# Fitting a helical minibinder to ribosomal protein L5

This site on bacterial 50S ribosomal protein L5 mixes two kinds of chemistry: lysines and arginines lie among exposed hydrophobic side chains, across a set of strands and the neighbouring loops. A binder must cover the greasy surface while paying for the water it strips from charged groups.

Target sequence: MRDEIMRNIDRVVVNVGVGTFRKNAGFEDKILPYISDTIAVITGQRPAPVPAKASIAEFKVRKGDIVGLKATLRGRRMSDFLMKLVNVVLPRLRDFRGMPLTAVDSTGNLNVGLGTQAVFPEVDMDKSVVEFGLQVTAVAKHKDRDKMIEIYRKLGVPLQM

Starting 63-residue minibinder: DEVTETIEVNILMNDIYDLMVEKYGPENVPPKVEFFAGLPLKPEERLKAFAERVEKLIKEQEQ

Here is the predicted structure of the unmutated complex.
């Protein structure tokens, strides 16, 4: 499994949107550190802040505001995270129909949304500050959707037929 | 690179979408899959098209 991941996956990006927390008391002092620490526990790597690329006045978002946290995983951290995702996390989230093929985009990247950090075994929700969702992107080494679908199936990703 | 830029655009898009749902209620905002459907793949074009959809929704809700 690890060798197959290293041969076919360039990197894994884990990101968390933080916009719904931005106006909360303790956003910078409590919430961001909690989310950052949780991502670090889950991935083995501290995330970086993602600034807004544009302003949207109706929602009080200014260019440069922190809109998310992002960790880009490569090498062993990537393979360890993907093996956990595929073998522990995903089997508990999908019914017997599996994940839709639309999770794999036209360039072969796999996109997985997780509604809560609680799906990871390392996370203790009794000690959580907030509940947050995560997005996982596996960036393919091959720009071939059909080839990457076969590789994801071989890795144990529960893609539908 | 371009994949990283697209991911960062998607983070902003998800941030704004969640704020729209919070402000207007989930019954007044299309489901995320539907709202993001058909957006360009290139990051700069994607963000511009998304912003146009957001502006349209805002006008409809504040009509």
């Amino acid at each position: 499994m690890r060798d197959e991941i290293m041969r076919n996956i360039d990197r894994v990006v884990v990101n968390v949107g933080v916009g719904t927390f931005r106006k909360n008391a303790g956003f910078e002092d409590k919430i961001l550190p909690y989310i950052s620490d949780t991502i670090a526990v889950i991935t083995g790597q501290r995330p970086a802040p993602v600034p807004a690329k544009a302003s949207i006045a109706e929602f009080k978002v200014r260019k440069g505001d922190i809109v998310g946290l992002k960790a880009t995983l490569r090498g062993r951290r990537m393979s360890d995270f993907l093996m956990k995702l595929v073998n522990v996390v995903l089997p508990r989230l999908r019914d017997f129909r599996g994940m839709p093929l639309t999770a794999v985009d036209s360039t072969g990247n796999l996109n997985v949304g997780l509604g809560t950090q609680a799906v990871f075994p390392e996370v203790d929700m009794d000690k959580s500050v907030v509940e947050f969702g995560l997005q996982v992107t596996a960036v393919a080494k091959h720009k071939d959707r059909d080839k990457m679908i076969e590789i994801y199936r071989k890795l144990g990703v529960p893609l539908q037929m | 690179d371009e994949v990283t830029e697209t991911i960062e655009v998607n983070i902003l898009m998800n941030d704004i979408y969640d704020l729209m749902v919070e402000k207007y209620g989930p019954e007044n905002v299309p489901p995320k899959v539907e709202f993001f459907a058909g957006l360009p793949l290139k990051p700069e074009e994607r963000l511009k098209a998304f912003a146009e959809r957001v502006e349209k929704l805002i006008k409809e809700q504040e009509q």

The structures were model-generated, and all effects on binding were predicted from them rather than measured. The binder laid helix 1 across the site, with helix 3 touching one edge. Each trial made one or more swaps in the running best, and swaps were carried forward only where stated.

## Trial 1: E5A/E8S/E22K

With E5A/E8S/E22K in helix 1, the design was predicted to bind much worse. The binder's Glu8 had formed salt bridges with target Lys53 and Lys70, and its Glu22 with target Lys23, while its Glu5 made little contact. The variant could not be placed reliably, plausibly because it surrendered so much negative charge beside a basic surface.

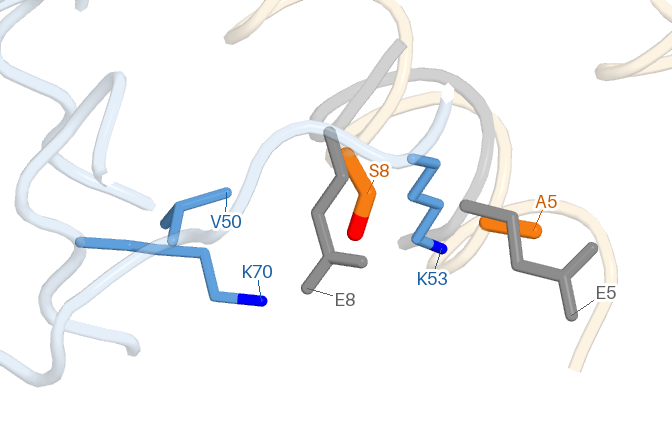
E8S and E5A near target Val50, Lys53 and Lys70, with old side chains gray, new ones orange and target residues blue. The close-ups each come from a single predicted structure, whose polar contacts are dashed; the text goes by what most predictions agree on, which may be fewer bonds.

## Trial 2: I16V

I16V left predicted binding about the same. In helix 1, Ile16 had nestled among target Ile56, Phe59 and Val61. Valine, one carbon shorter, lost Val61, but its branched hydrocarbon apparently still suited this patch.

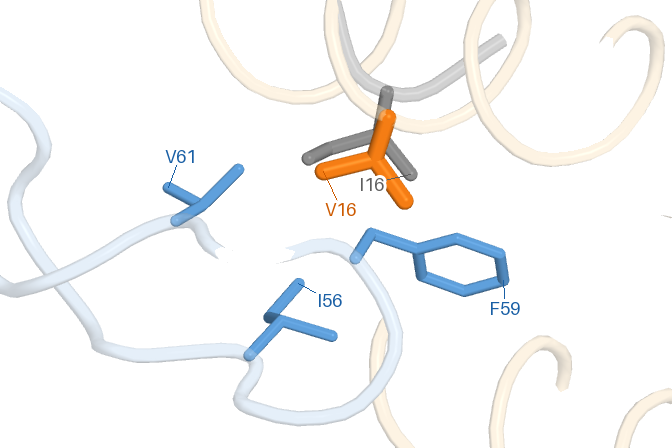
I16V beside target Ile56, Phe59 and Val61.

## Trial 3: V3I/T4D/D15T

V3I/T4D/D15T improved the modelled interface and became the running best. Along helix 1, Ile3 kept the contact with target Val139, and Asp4 turned a hydrogen bond to target Arg11 into a salt bridge. Binder Thr15 rested on target Gly19 and Val67, giving up a backbone hydrogen bond and a salt bridge to target Arg22. The new charge pair may have helped, but no swap was tested alone.

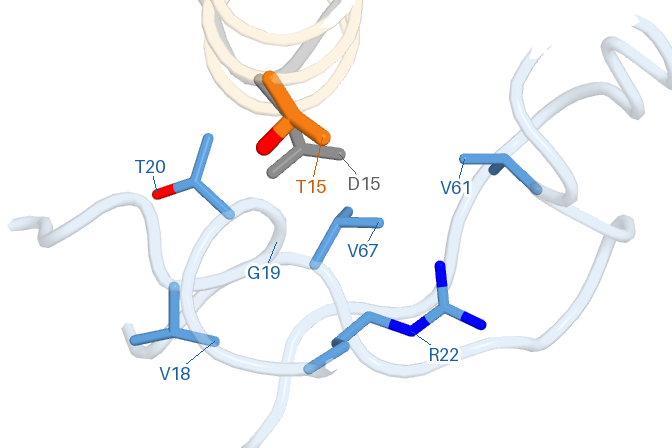
D15T near target Gly19, Arg22 and Val67.

## Trial 4: I3E/D18E/L47V

I3E/D18E/L47V was predicted to impair binding. Binder Glu3 gained a salt bridge to target Lys143, but the binder's Glu18 only grazed target Thr20, and Val47 in helix 3 fell away from target Lys53 and Ala54. The lost packing may have outweighed the extra ion pair.

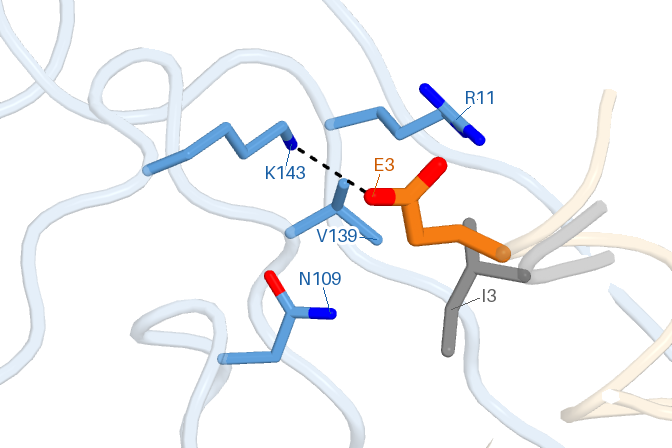
I3E beside target Val139 and Lys143.

## Trial 5: D4E

The D4E variant was predicted to bind better and was carried forward. Binder Glu4 retained the salt bridge to target Arg11, added another to target Lys70, and hydrogen-bonded to target Thr72. Since the charge was unchanged, the likely benefit was reach: an extra methylene brought the carboxylate to more partners on the strands.

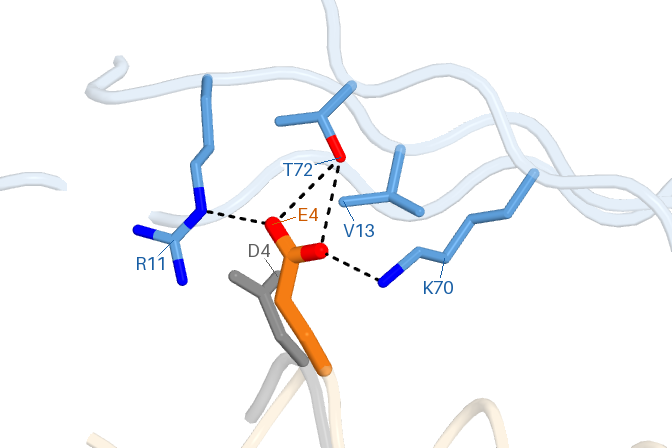
D4E among target Arg11, Lys70 and Thr72.

## Trial 6: I7V/I16M/I58V

The modelled interface deteriorated sharply with I7V/I16M/I58V. Binder Val7 no longer reached target Thr137, and binder Met16 lost target Phe59 and Val61, while Val58 in helix 3 kept the old partners. Thinner packing at two places on helix 1 is a plausible cause.

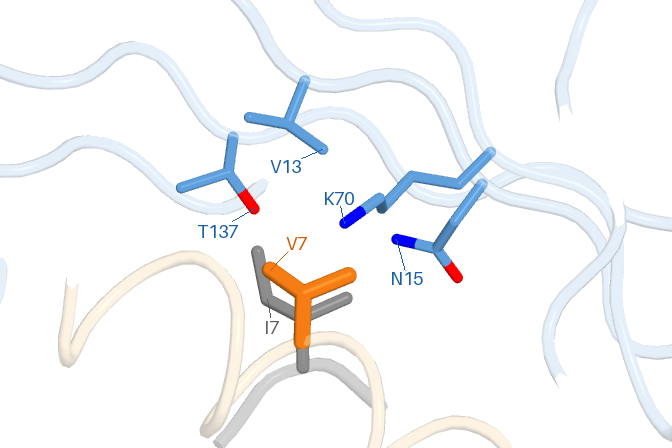
I7V near target Val13, Asn15 and Thr137.

## Trial 7: L12R/K23R/I58L

L12R/K23R/I58L was predicted to impair binding severely. Binder Leu12 had lain along the target loop from Ala52 to Ala54. Arginine abandoned both alanines and put a positive charge near target Lys53, which lost its salt bridge to binder Glu8. Binder Leu58 also lost target Phe59. Both new arginines hydrogen-bonded to the target backbone, apparently too little compensation.

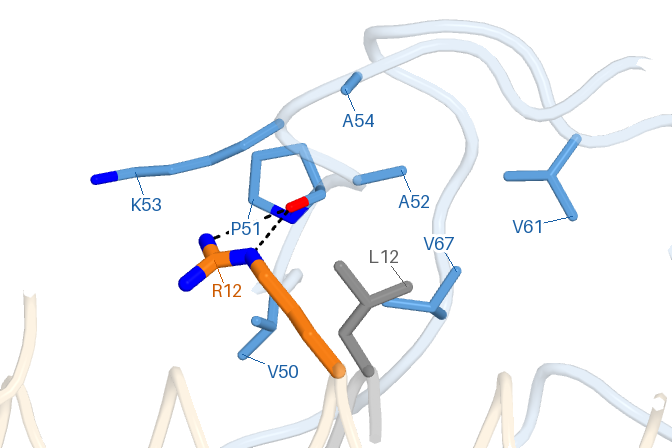
L12R beside target Pro51, Ala52, Lys53 and Ala54.

## Trial 8: E8D/E22D/Y24F

After E8D/E22D/Y24F, the design was predicted to bind worse. The binder's shorter Asp8 bridged to target Lys70 but no longer to Lys53, and its Phe24 scarcely met target Phe59. Binder Asp22 preserved its predecessor's salt bridge, making the other swaps the likelier causes.

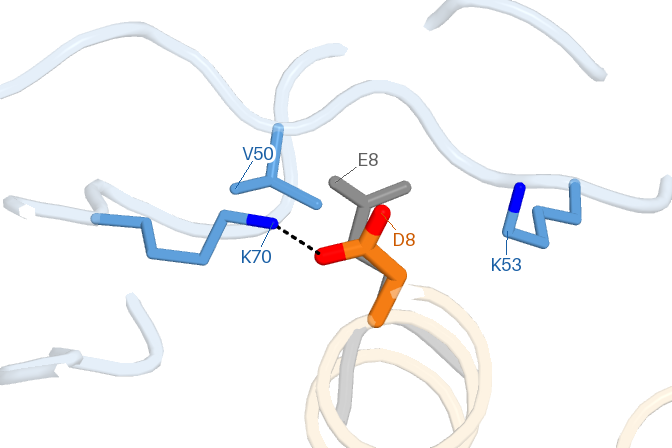
E8D near target Val50, Lys53 and Lys70.

## Trial 9: D1E/I11M/I58T

With D1E/I11M/I58T, the modelled interface deteriorated. The binder's N-terminal Glu1 lost the salt bridge to target Arg11, its Met11 lost target Val67, and its polar Thr58 lost target Phe59. Each swap cost something, so none can be singled out.

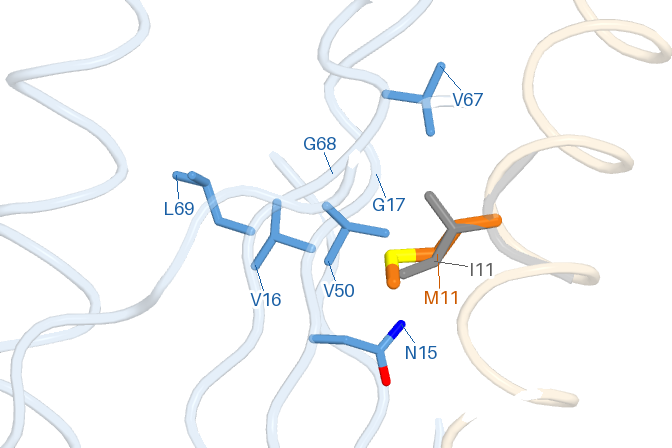
I11M among target Asn15, Val50 and Val67.

## Trial 10: L12W/L47V/A51K

L12W/L47V/A51K was predicted to improve binding, and all three swaps joined the running best. Binder Trp12 covered target Ala52, Lys53 and Ala54 as leucine had, and added a hydrogen bond to the Ala54 backbone; an indole offers both a broad face and an NH donor.

In helix 3, Lys51 reached target Ile56 and hydrogen-bonded to the backbone of target Ser55, where alanine had made no lasting contact. Binder Val47 kept only target Lys53. Holding this loop from two helices may explain the gain.

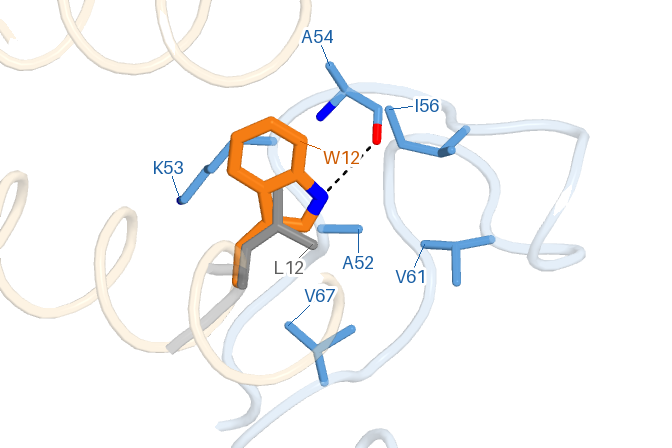
L12W beside target Ala52, Lys53 and Ala54.

## Trial 11: I16Q

The I16Q variant was predicted to bind far worse. Binder Gln16 still touched target Ile56 and Phe59 but lost Val61, and binder Tyr24 and Lys51 also lost contacts. Valine had given up target Val61 harmlessly, so the likelier problem was burying a polar amide in a hydrophobic patch.

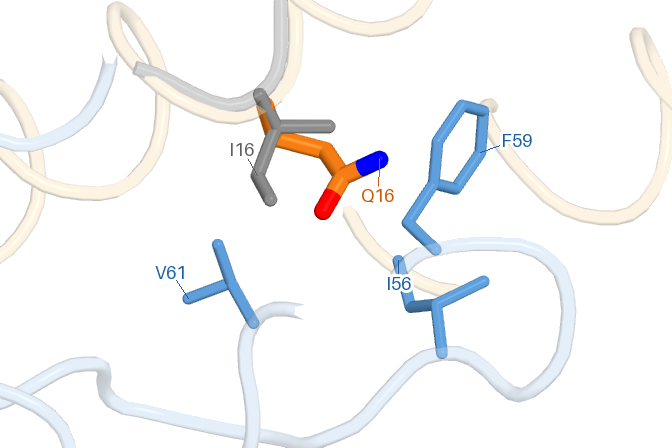
I16Q against target Ile56, Phe59 and Val61.

## Trial 12: I7V/I11F/I16K

I7V/I11F/I16K made the modelled interface deteriorate drastically. These helix 1 isoleucines had formed a hydrophobic stripe spanning the target's strands and loop. No dependable bound structure emerged, so a gap at binder position 7, crowding at 11 and buried charge at 16 remain only possibilities.

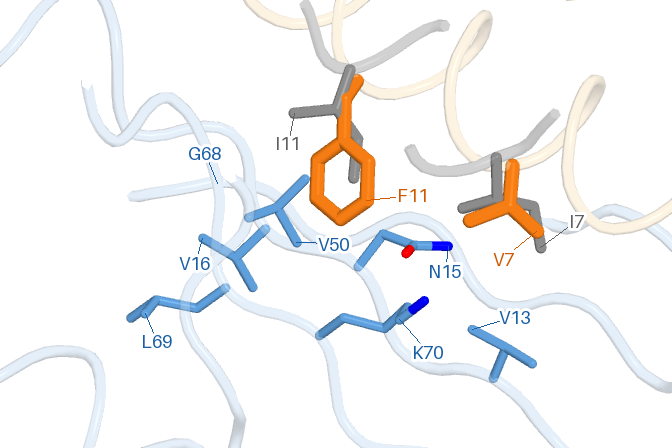
I11F and I7V near target Val13, Asn15 and Val50.

## Trial 13: W12F/K51L/E62R

Predicted binding hardly moved with W12F/K51L/E62R. Binder Phe12 and Leu51 stayed against the target loop but lacked the backbone hydrogen bonds. At the end of helix 3, Arg62 replaced a like-charge encounter with target Glu58 by a salt bridge. Gains and losses may have cancelled, or each may have been small.

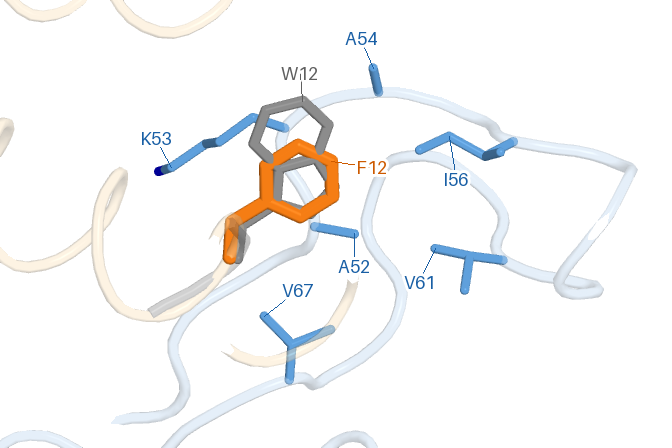
W12F beside target Ala52, Lys53 and Ala54.

## Trial 14: L19T/K23Y/K51P

L19T/K23Y/K51P made no appreciable difference to predicted binding. Binder Thr19 and Tyr23 still met target Phe59, and binder Pro51 still met target Ile56. Both lysines' hydrogen bonds to the target backbone disappeared, suggesting that they were dispensable while packing remained.

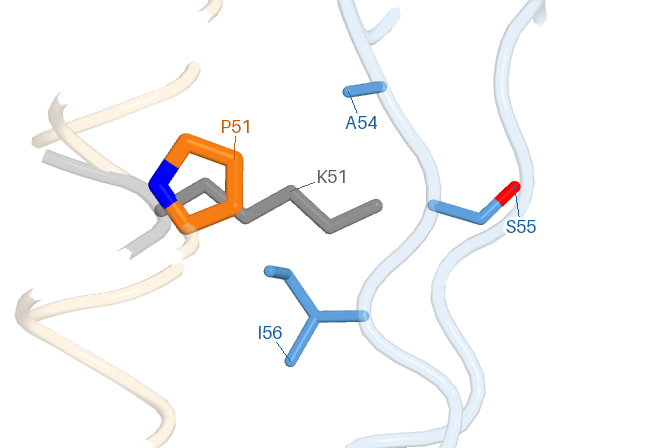
K51P near target Ala54, Ser55 and Ile56.

## Trial 15: I11L

The I11L variant was predicted to bind about equally well. Binder Leu11 held target Asn15 and Val50 but lost Val67. An aliphatic side chain of the same size seemed sufficient, despite its different branching.

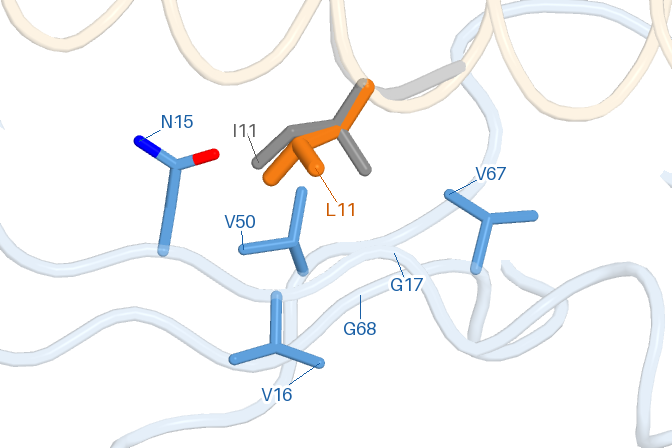
I11L among target Asn15, Val50 and Val67.

## Trial 16: E8Q

E8Q was predicted to impair binding. Binder Gln8 preserved the packing against target Val50 and Lys70, but a hydrogen bond to target Lys53 replaced the salt bridges to both lysines. Because glutamine closely matches glutamate in shape, this swap points to the value of the charge itself.

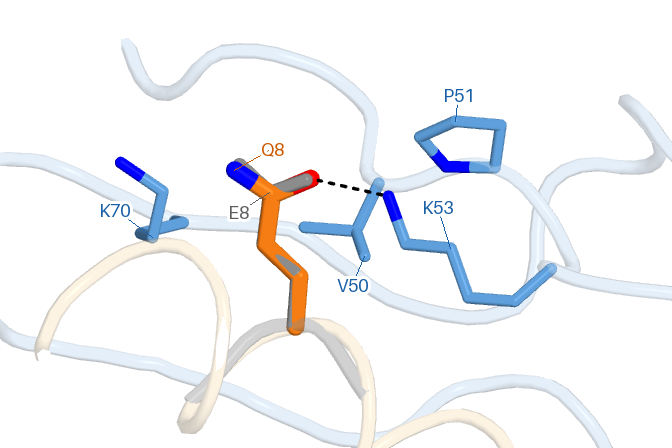
E8Q beside target Val50, Lys53 and Lys70.

## Trial 17: L19R

With L19R, the modelled interface was neither better nor worse. Binder Arg19 hydrogen-bonded to the backbones of target Gly19 and Phe59, but approached the like-charged target Arg22, and binder Lys51 lost its grip on the loop. These costs may have offset the new bonds.

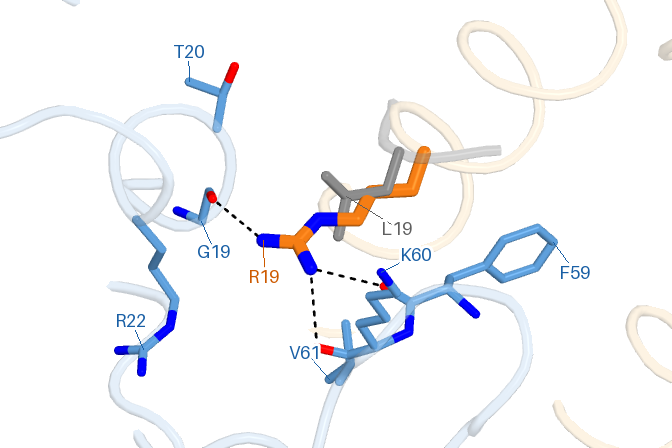
L19R near target Gly19, Arg22 and Phe59.

## Trial 18: D1K/I3D/V9I

The D1K/I3D/V9I design was predicted to bind worse. Binder Lys1 forfeited the salt bridge to target Arg11, binder Asp3 only brushed target Val139, and the binder's unchanged Ile7 lost some packing. New contact between binder Ile9 and target Lys53 apparently could not make up for a loosened N-terminal end.

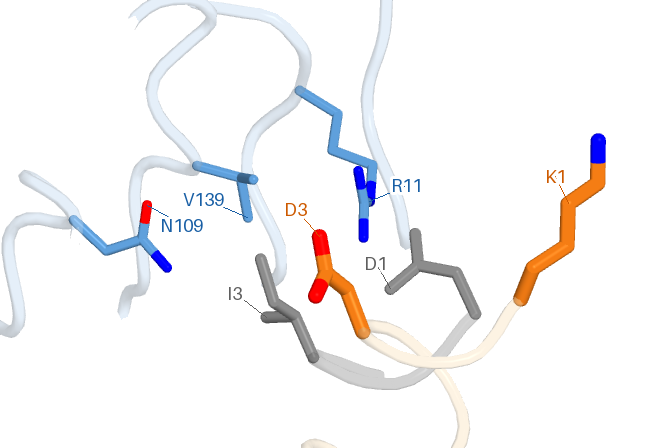
I3D and D1K near target Arg11 and Val139.

## Trial 19: E22D

E22D left predicted binding essentially unchanged. This time, binder Asp22 lost the salt bridge to target Lys23. That pair probably contributed little, as is common at an interface's rim, where water competes for charges.

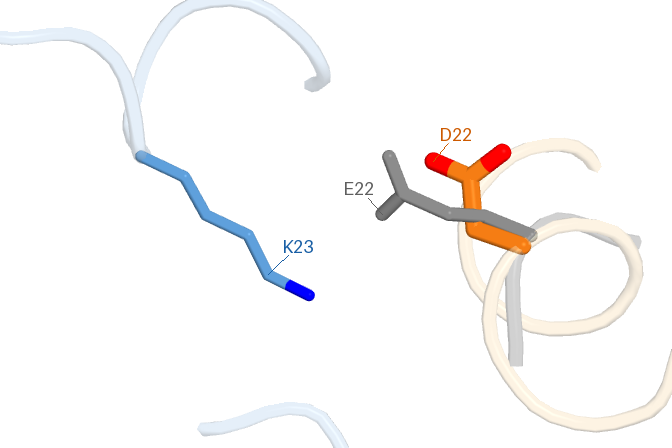
E22D beside target Lys23.

## The resulting design

The best design came from trial 10 and was predicted to bind far better than the start. It carried V3I/T4E/L12W/D15T/L47V/A51K.

Final sequence: DEIEETIEVNIWMNTIYDLMVEKYGPENVPPKVEFFAGLPLKPEERVKAFKERVEKLIKEQEQ

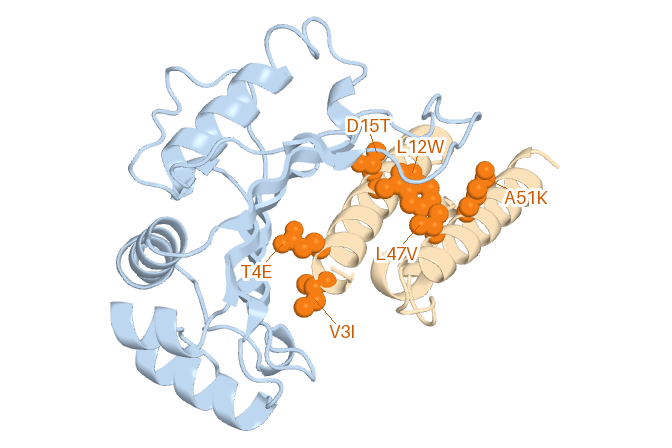
The final complex, with the target pale blue, the binder pale orange and side chains differing from the start as orange spheres.

## What this target wants from a binder

The predictions favor glutamates at binder positions 4 and 8, facing target Arg11, Lys53 and Lys70. Single swaps supported length at 4 and negative charge at 8, whereas the salt bridge from position 22 seemed optional.

They also favor a branched aliphatic stripe at binder positions 7, 11 and 16. Isoleucine served throughout, with leucine tolerated at 11 and valine at 16. Evidence from combined swaps supports a hydrophobic residue at 3, an aromatic at 12 against the target's Ala52 to Ala54 loop, and a side chain at 51 that reaches target Ile56. Binder positions 19 and 23 were more forgiving.

The clearest things to avoid, by these predictions, are a polar residue at binder position 16 and loss of the charge at 8. Valine at 7, arginine at 12 and replacements for binder Asp1 or Ile58 also deserve caution, although each appeared only alongside other swaps.